A lone phenylalanine, flanked by two glutamates on a β-strand, was the only aromatic residue at the heart of this binding site. Loops rich in asparagine lay beside the strand, and a helix contributed an arginine. The target was a DUF3592 domain-containing protein from Acidobacteriota. All the structures and outcomes described here were computed, and none should be taken as a laboratory measurement.

Target sequence: MGIFDRLFKAQKPVDSRRERLLAIGRITDGVIIELKKGENSDIVAVYHYTLNGVEFESAEVLTEAQKNAGISYAPGSSVAIRYDPKNQVNSIIE

Starting minibinder, 86 residues: DEKEKISEELMEEFMKLVQEAAKEAKKKGGKFRITIIPNDDLSFAEQARLMYENIKEQIPEFFDGKERKEFLKKFEEIIKELEKAQ

In silico complex, binder last:
């Protein structure tokens, strides 16, 4: 049971952070590093992206649409990352 | 809320300082990696504190003692202001 599992439980009922980042976040390229099983058939994706020479590693519970897209979110896949330019650790996988 | 706006501005300033440190590290062939999961339950001060713990172990690899002390002091000053604003 990893720290990632506990931190993501609060996001599922209302994901206003994700909606905000989709609306106003900037886009950069990232890569999926690993997929992990979470609770209730959730899939947690660990991902990397680099901004201005700083490499970020983070994780997000995939949405149902993302899980159904399959190979697009497999380890090694390139993905679009939306992030807050004022707080660049605040990001999601698009 | 004025405190939320101040906290956002301070976090942006924090991230610019991280970028400045990363630019100096790149001159020496290095890079910083920050591992953190964004979480609405953490304040900006708490997030900055976690990021700082991530990167302060990396700073001695790229900076001499004076630059190192200056960067660490600037990080601490911003985190202190974030803690006051929350």
């Amino acid at each position: 049971m990893g720290i990632f599992d506990r931190l993501f439980k609060a996001q599922k009922p209302v994901d206003s952070r994700r909606e905000r980042l989709l609306a106003i976040g900037r886009i950069t390229d990232g890569v999926i590093i690993e997929l992990k099983k979470g609770e209730n058939s959730d899939i947690v994706a660990v991902y990397h992206y680099t901004l201005n020479g700083v490499e970020f590693e983070s994780a997000e519970v995939l949405t149902e649409a993302q899980k159904n897209a399959g190979i697009s979110y497999a380890p090694g896949s390139s993905v679009a990352i939306r992030y807050d330019p004022k707080n660049q650790v605040n990001s999601i996988i698009e | 809320d004025e405190k939320e706006k101040i906290s956002e501005e301070l976090m942006e300033e924090f991230m610019k300082l991280v970028q400045e440190a990363a630019k100096e590290a790149k001159k020496k062939g290095g890079k910083f990696r920050i591992t953190i999961i964004p979480n609405d339950d953490l304040s900006f001060a708490e997030q900055a504190r976690l990021m700082y713990e991530n990167i302060k172990e990396q700073i001695p690899e790229f900076f001499d003692g004076k630059e190192r002390k200056e960067f660490l002091k600037k990080f601490e000053e911003i985190i202190k202001e974030l803690e006051k604003a929350q």

At the start, the binder's strand ran alongside the target's, with Phe32, Ile34 and Ile36 making backbone hydrogen bonds to the stretch from target Glu55 to Ser58. The loop that followed reached target Arg17, Ala59 and Asn90. The binder's first helix covered target Val54 and Phe56, while its second met target Asn87 and Val89. Each round was built on, and compared with, the best design so far, called the working design.

Round 1 tried K31F, and predicted binding was essentially unchanged. Binder Lys31, in the loop before the strand, had formed a salt bridge with target Glu55, which the phenylalanine only grazed. That charge pair therefore seemed dispensable in this setting, although the working design retained its lysine.

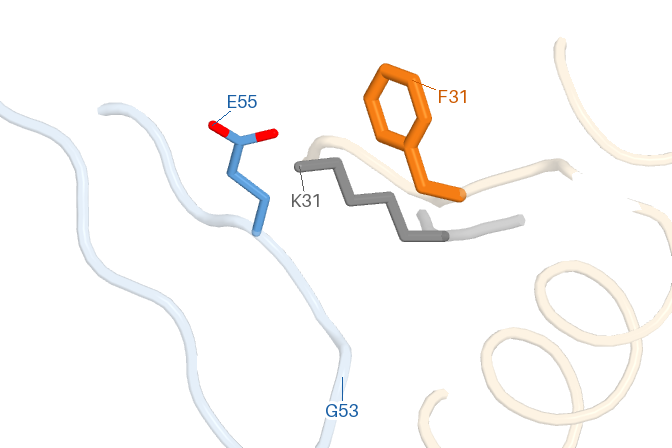
K31F beside target Gly53 and Glu55, with the old side chain in gray, the new one in orange and target residues in blue. Only one of the repeated predictions is pictured each time, with dashes for its possible hydrogen bonds; the description keeps to bonds found in a majority of the models.

With P38V in round 2, predicted affinity rose. In the loop after the binder's strand, proline had rested against target Arg17 and Asn90. Valine kept Asn90, added target Val89 and made a backbone hydrogen bond to Arg17. Elsewhere, binder Met15 gained contact with target Asn87 and Gln88, while binder Thr35 lost its hydrogen bond to target Glu57. Removing proline's restrictive ring may have let the loop settle more comfortably. The change was kept.

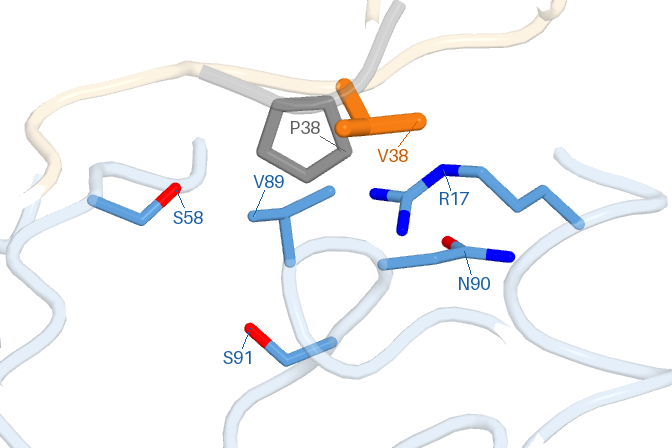
P38V with target Arg17, Val89 and Asn90.

Round 3 introduced Q47L in the second helix, and the design ranked worse. Binder Gln47 had hydrogen-bonded to target Asn87, but leucine has no polar group to offer an amide and scarcely reached it. Binder Met15 also lost Asn87. New contacts, from binder Phe44 to Asn87 and from binder Glu8 to target Lys86, apparently did not compensate, and glutamine stayed.

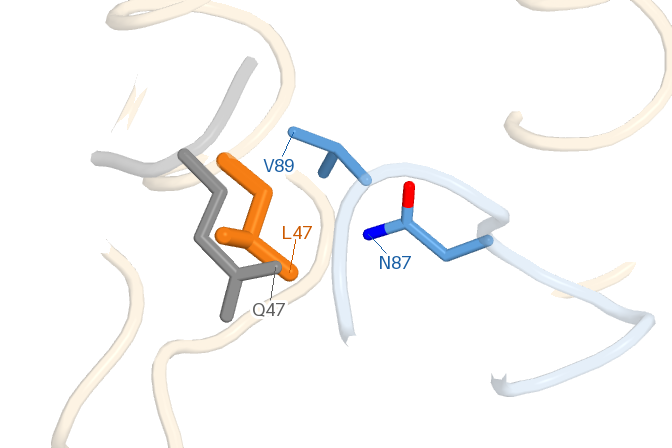
Q47L with target Asn87 and Val89.

The predicted effect of A22L, in round 4, was negative. Alanine in the binder's first helix had only brushed target Gly53 and Val54, whereas leucine pressed against both. However, binder Val18 came away from Val54, and binder Gln19 from target Asn52. The larger side chain may have propped the helix off the surface, gaining contacts at its neighbours' expense. It was discarded.

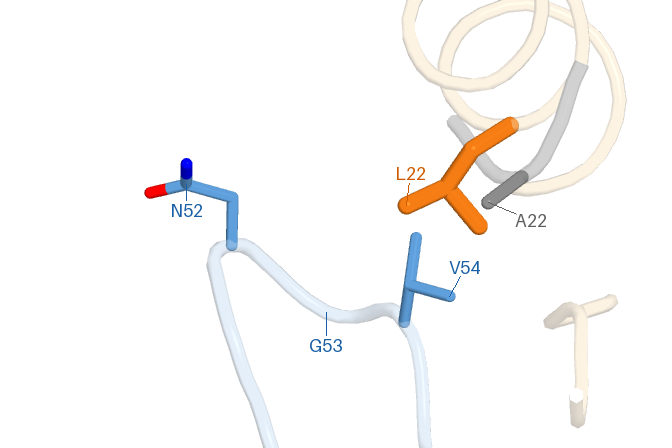
A22L with target Asn52, Gly53 and Val54.

Round 5 combined Q19S, I34Y, T35K and V38D, and predicted affinity fell sharply. Binder Gln19 had touched target Asn52, the strand's Ile34 and Thr35 had covered target Val54, Phe56 and Glu57, and binder Val38 had met target Val89 and Asn90. The variant could not be placed reliably on the target. Crowding by tyrosine or a charge beside Val89 were plausible causes, but no single change could be blamed, and none was kept.

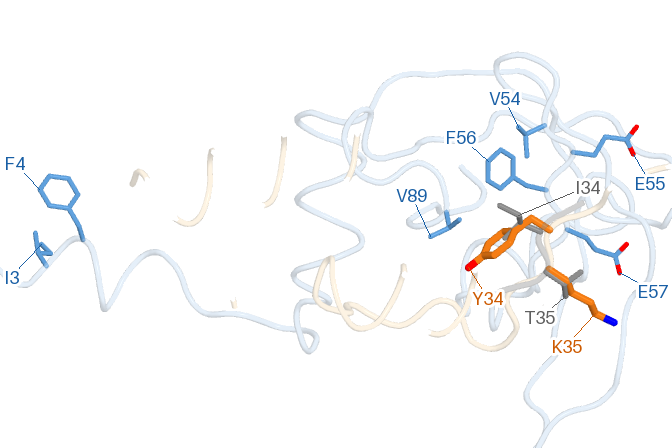
I34Y and T35K with target Val54, Glu55, Phe56 and Glu57.

V18L and I37V came together in round 6, and the modelled interface improved. Position 18 in the first helix still lay against target Val54, and position 37 in the loop against target Ala59, although binder Ile34 lost its contact with Val54. A subtler hydrophobic fit may have helped, but the contacts neither explained the gain nor separated the changes. Both entered the working design.

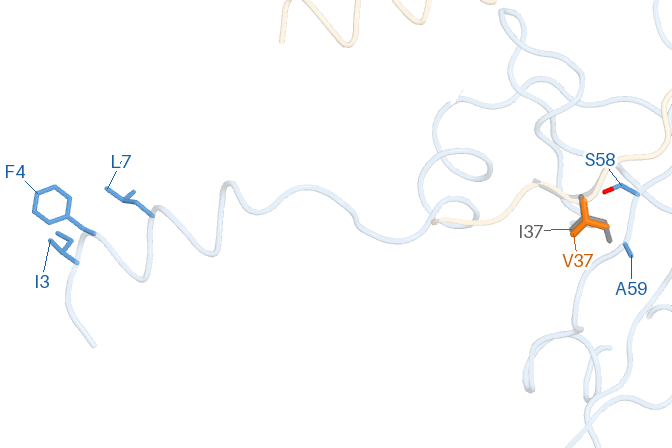
I37V with target Phe4, Leu7 and Ala59.

In round 7, E8D and R33E reduced predicted binding. In the working design, Glu8 on the first helix had a salt bridge to target Arg20, and Arg33 on the strand had one to target Glu55. The shorter Asp8 found no lasting partner, while Glu33 put a negative charge next to Glu55. Lost attraction and new repulsion could both have contributed, and the pair was dropped.

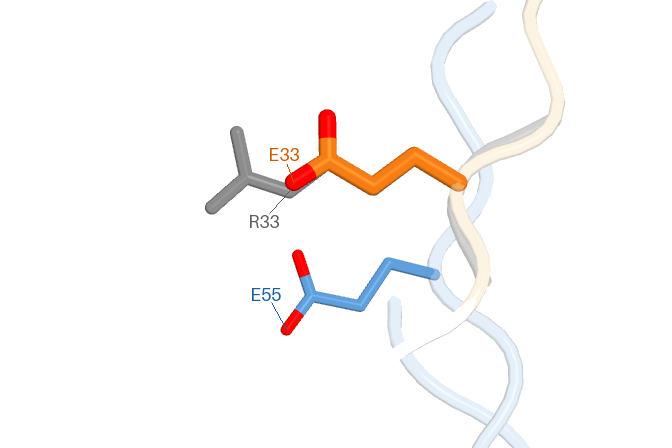
R33E near target Glu55, with the old binder laid onto the new pose.

Round 8 brought A22V, K31A, N39Q and F44H, and the design ranked far worse. Binder Val22 leaned on target Gly53, and binder Gln19 lost target Asn52, echoing round 4. Ala31 gave up the salt bridge to target Glu55, Gln39 lost the loop asparagine's faint contact with target Arg17, and His44 remained at the fringe of target Asn87. The penalty could not be apportioned, and all four were set aside.

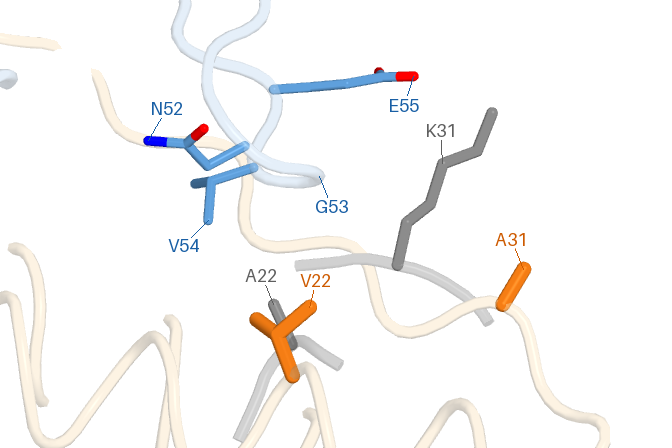
A22V and K31A with target Asn52, Gly53, Val54 and Glu55.

After A22E, K31A, F44M and Q47I in round 9, the modelled interface deteriorated. Binder Glu22 lay against target Gly53 and Val54, and Ala31 again lacked the salt bridge. In the second helix, Met44 made no persistent contact and Ile47 could not hydrogen-bond to target Asn87. Enlarging residue 22 and replacing Gln47 had each been unfavourable alone, making them reasonable suspects. The working design stood.

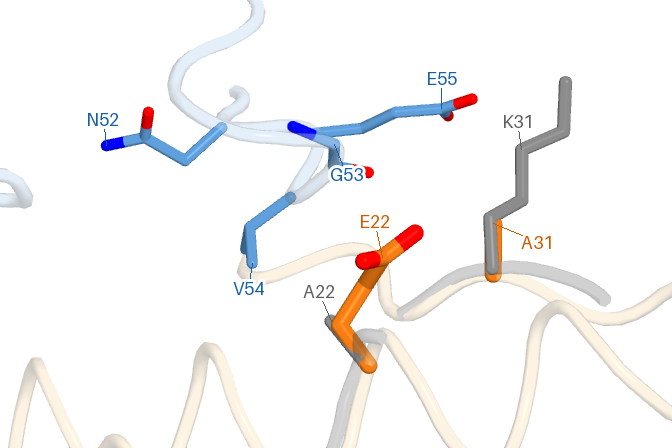
A22E and K31A with target Asn52, Gly53, Val54 and Glu55.

Round 10 tried E9D, Q19A, A22G and R33K, and predicted binding improved. On the first helix, Asp9 stayed clear of the target, Ala19 kept contact with target Asn52, and Gly22 only skimmed the surface. Lys33 lost the arginine's salt bridge to target Glu55, and binder Val38 its hydrogen bond to target Arg17.

The gains appeared at neighbouring residues. Binder Lys23 settled against target Asn52 and bonded to it backbone to backbone, while binder Phe32 formed a similar hydrogen bond with target Gly53. Smaller side chains at 19 and 22 may have let the main chains approach, although neither change was tested alone. All four were carried forward.

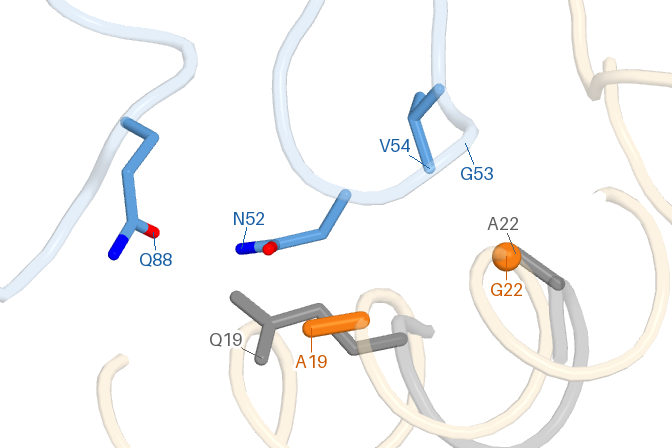
A22G and Q19A with target Asn52, Gly53, Val54 and Gln88.

K23Q, in round 11, left predicted affinity about level. Glutamine on the first helix preserved both the packing and the backbone hydrogen bond with target Asn52. A bond between main-chain atoms needs no particular side chain, which probably explained the tolerance. Lysine remained.

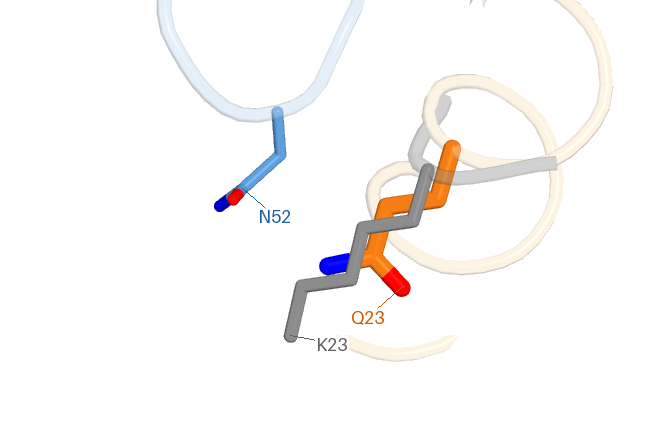
K23Q with target Asn52.

Round 12 combined K23E, E24V, T35V and E67L, with a roughly neutral predicted effect. Binder Glu23 lost the backbone bond and most of the contact with target Asn52, while Val35 lay against target Glu57 as threonine had. Positions 24 and 67, in the first and third helices, had no stable target contact before or after. The contacts did not reveal why the lost bond cost so little, and the set was not adopted.

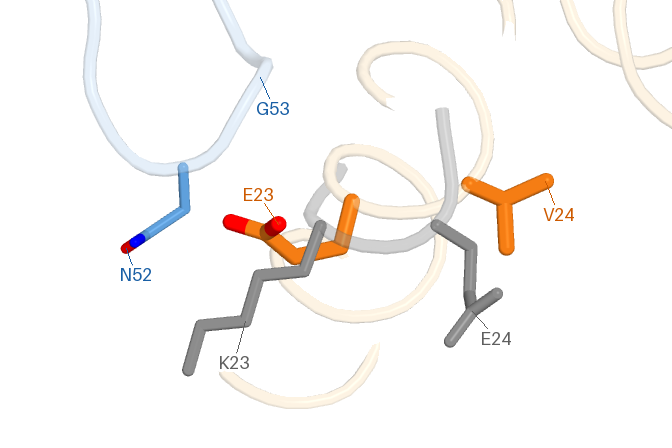
K23E and E24V with target Asn52 and Gly53.

With L18K in round 13, predicted binding was greatly reduced. Leu18 on the binder's first helix had rested on target Val54, and with lysine there, no dependable arrangement of the complex emerged. Both valine and leucine had been accommodated, so the likely problem was the cost of drawing a charged group out of water and against a hydrophobic surface. Leucine stayed.

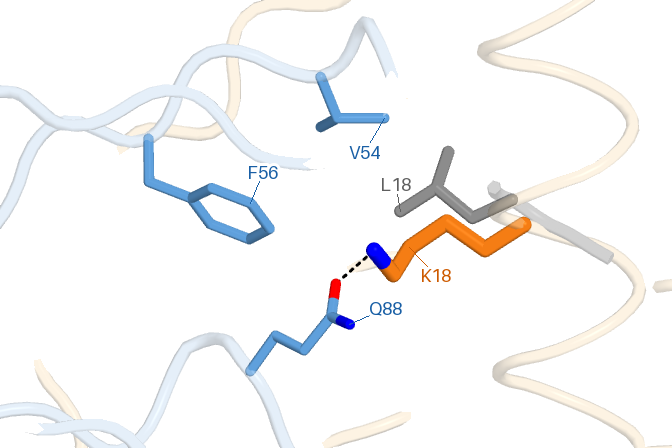
L18K with target Val54, Phe56 and Gln88.

Round 14 made the change I36M, and the design ranked better. Like isoleucine, methionine at this end of the binder's strand made backbone hydrogen bonds to target Glu57 and Ser58 and sat against target Val89. Its longer, flexible side chain may have fitted more closely, though the unchanged contacts gave no direct explanation. It joined the working design.

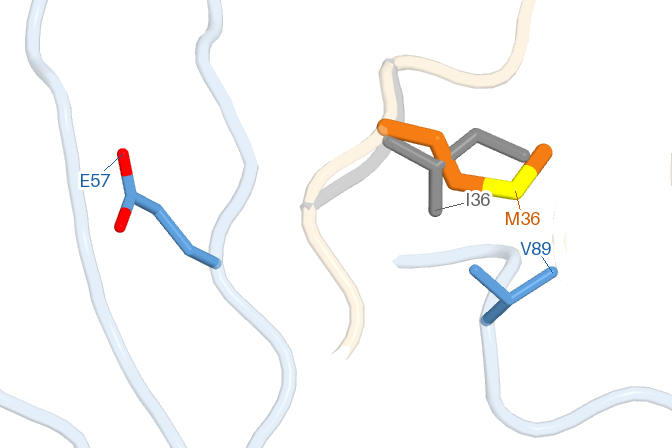
I36M with target Glu57 and Val89.

Predicted binding was about the same after M36L in round 15. Leucine retained the backbone bonds and the contact with target Val89. Unlike isoleucine, neither leucine nor methionine branches at the β-carbon, next to the backbone, which suggested that this position preferred its bulk farther out. Methionine was retained.

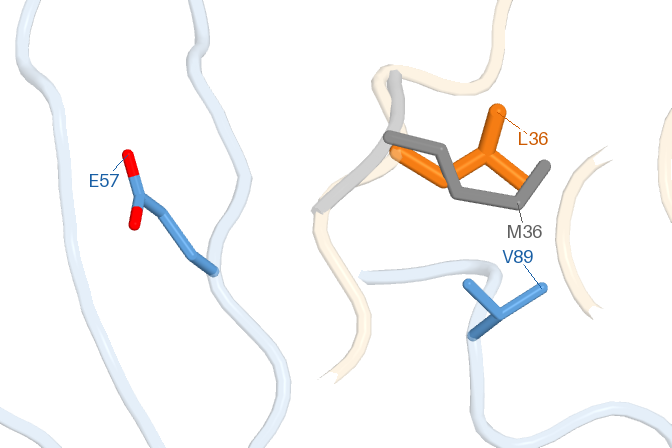
M36L with target Glu57 and Val89.

Round 16 tested T35V alone, and predicted affinity fell. Valine still lay against target Glu57, but binder Lys23 lost its backbone bond to target Asn52. Swapping a hydroxyl for a methyl may have suited the charged neighbour less well. The same change had been tolerated in round 12, however, so its cost seemed to depend on the surrounding sequence. Threonine stayed.

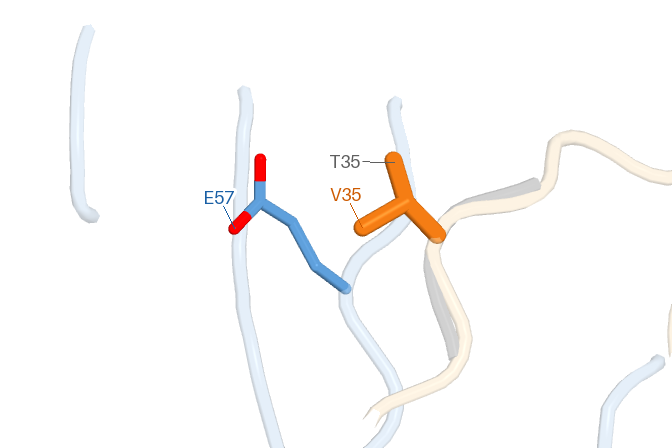
T35V with target Glu57.

For M15I, K23E, F32L and K33Y in round 17, the predicted effect was strongly negative. Binder Ile15 kept target Gln88 but lost Phe56, and binder Leu32 kept its backbone bonds but lost target Val54. Glu23 held on to target Asn52, Tyr33 lay against target Glu55, and contacts shifted around target Phe4 and Lys86. Thinner hydrophobic cover over Val54 and Phe56 was a plausible cause, though no change was isolated. None was carried forward.

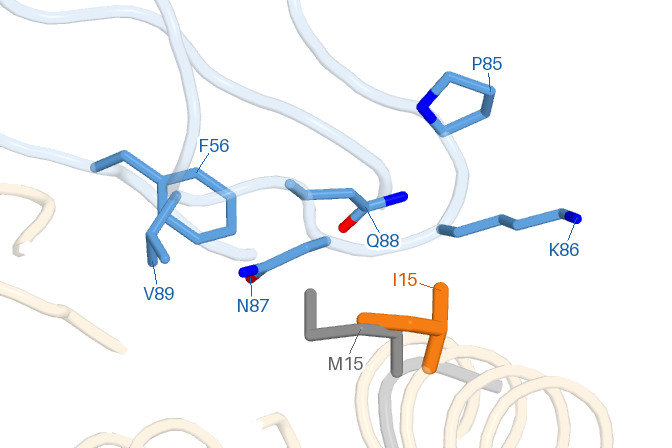
M15I with target Phe56, Lys86, Asn87 and Gln88.

Round 18 paired M36L with E61K, and the design ranked about the same. Binder Leu36 again reproduced methionine's contacts, and position 61 in the second helix stayed out of the interface with either charge. Binder Val37 picked up target Ser58 without evident benefit, so the working design was left as it was.

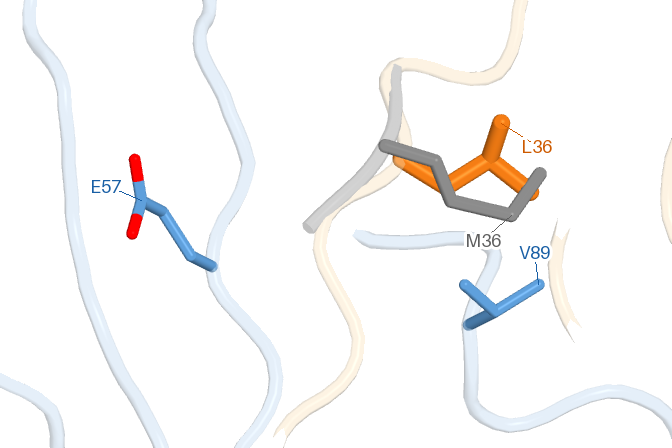
M36L with target Glu57 and Val89.

The best design overall came from round 14 and carried E9D, V18L, Q19A, A22G, R33K, I36M, I37V and P38V. It ranked far better than the starting design, and its interface was predicted with confidence.

Final sequence: DEKEKISEDLMEEFMKLLAEAGKEAKKKGGKFKITMVVNDDLSFAEQARLMYENIKEQIPEFFDGKERKEFLKKFEEIIKELEKAQ

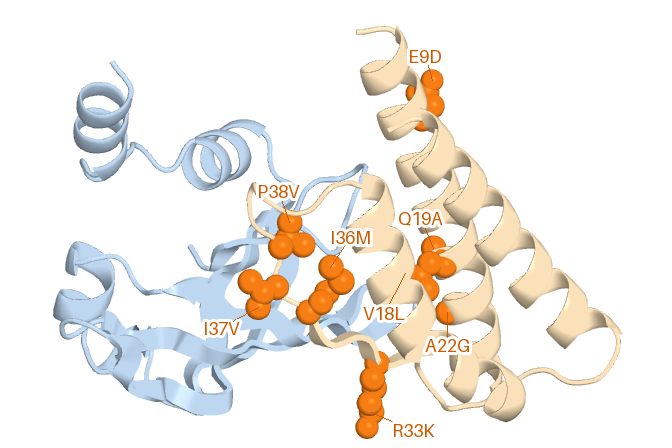
The whole final complex, with the target in pale blue, the binder in pale orange and side chains that differ from the start as orange spheres.

For this target, the predictions favoured a binder strand, residues 32 to 36, paired through its backbone with the target from Gly53 to Ser58 and flanked by hydrophobic side chains. Binder Met15, Leu18, Phe32 and Ile34 covered target Val54 and Phe56, while methionine or leucine at 36, valine at 38 and Met51 met target Val89. Polar side chains were preferred at two other positions: glutamine at 47 for target Asn87 and, less firmly, threonine at 35 beside target Glu57. Small residues at 19 and 22 appeared to suit the approach to target Asn52 and Gly53, though they arrived with other changes.

The predictions argued against a charge at 18, bulk at 22 and loss of the hydrogen bond at 47. Combined changes also cautioned against disturbing the hydrophobic contacts at 15, 32, 34 and 38. A salt bridge to target Glu55 could be spared, but an acidic residue facing it at binder position 33 was probably best avoided.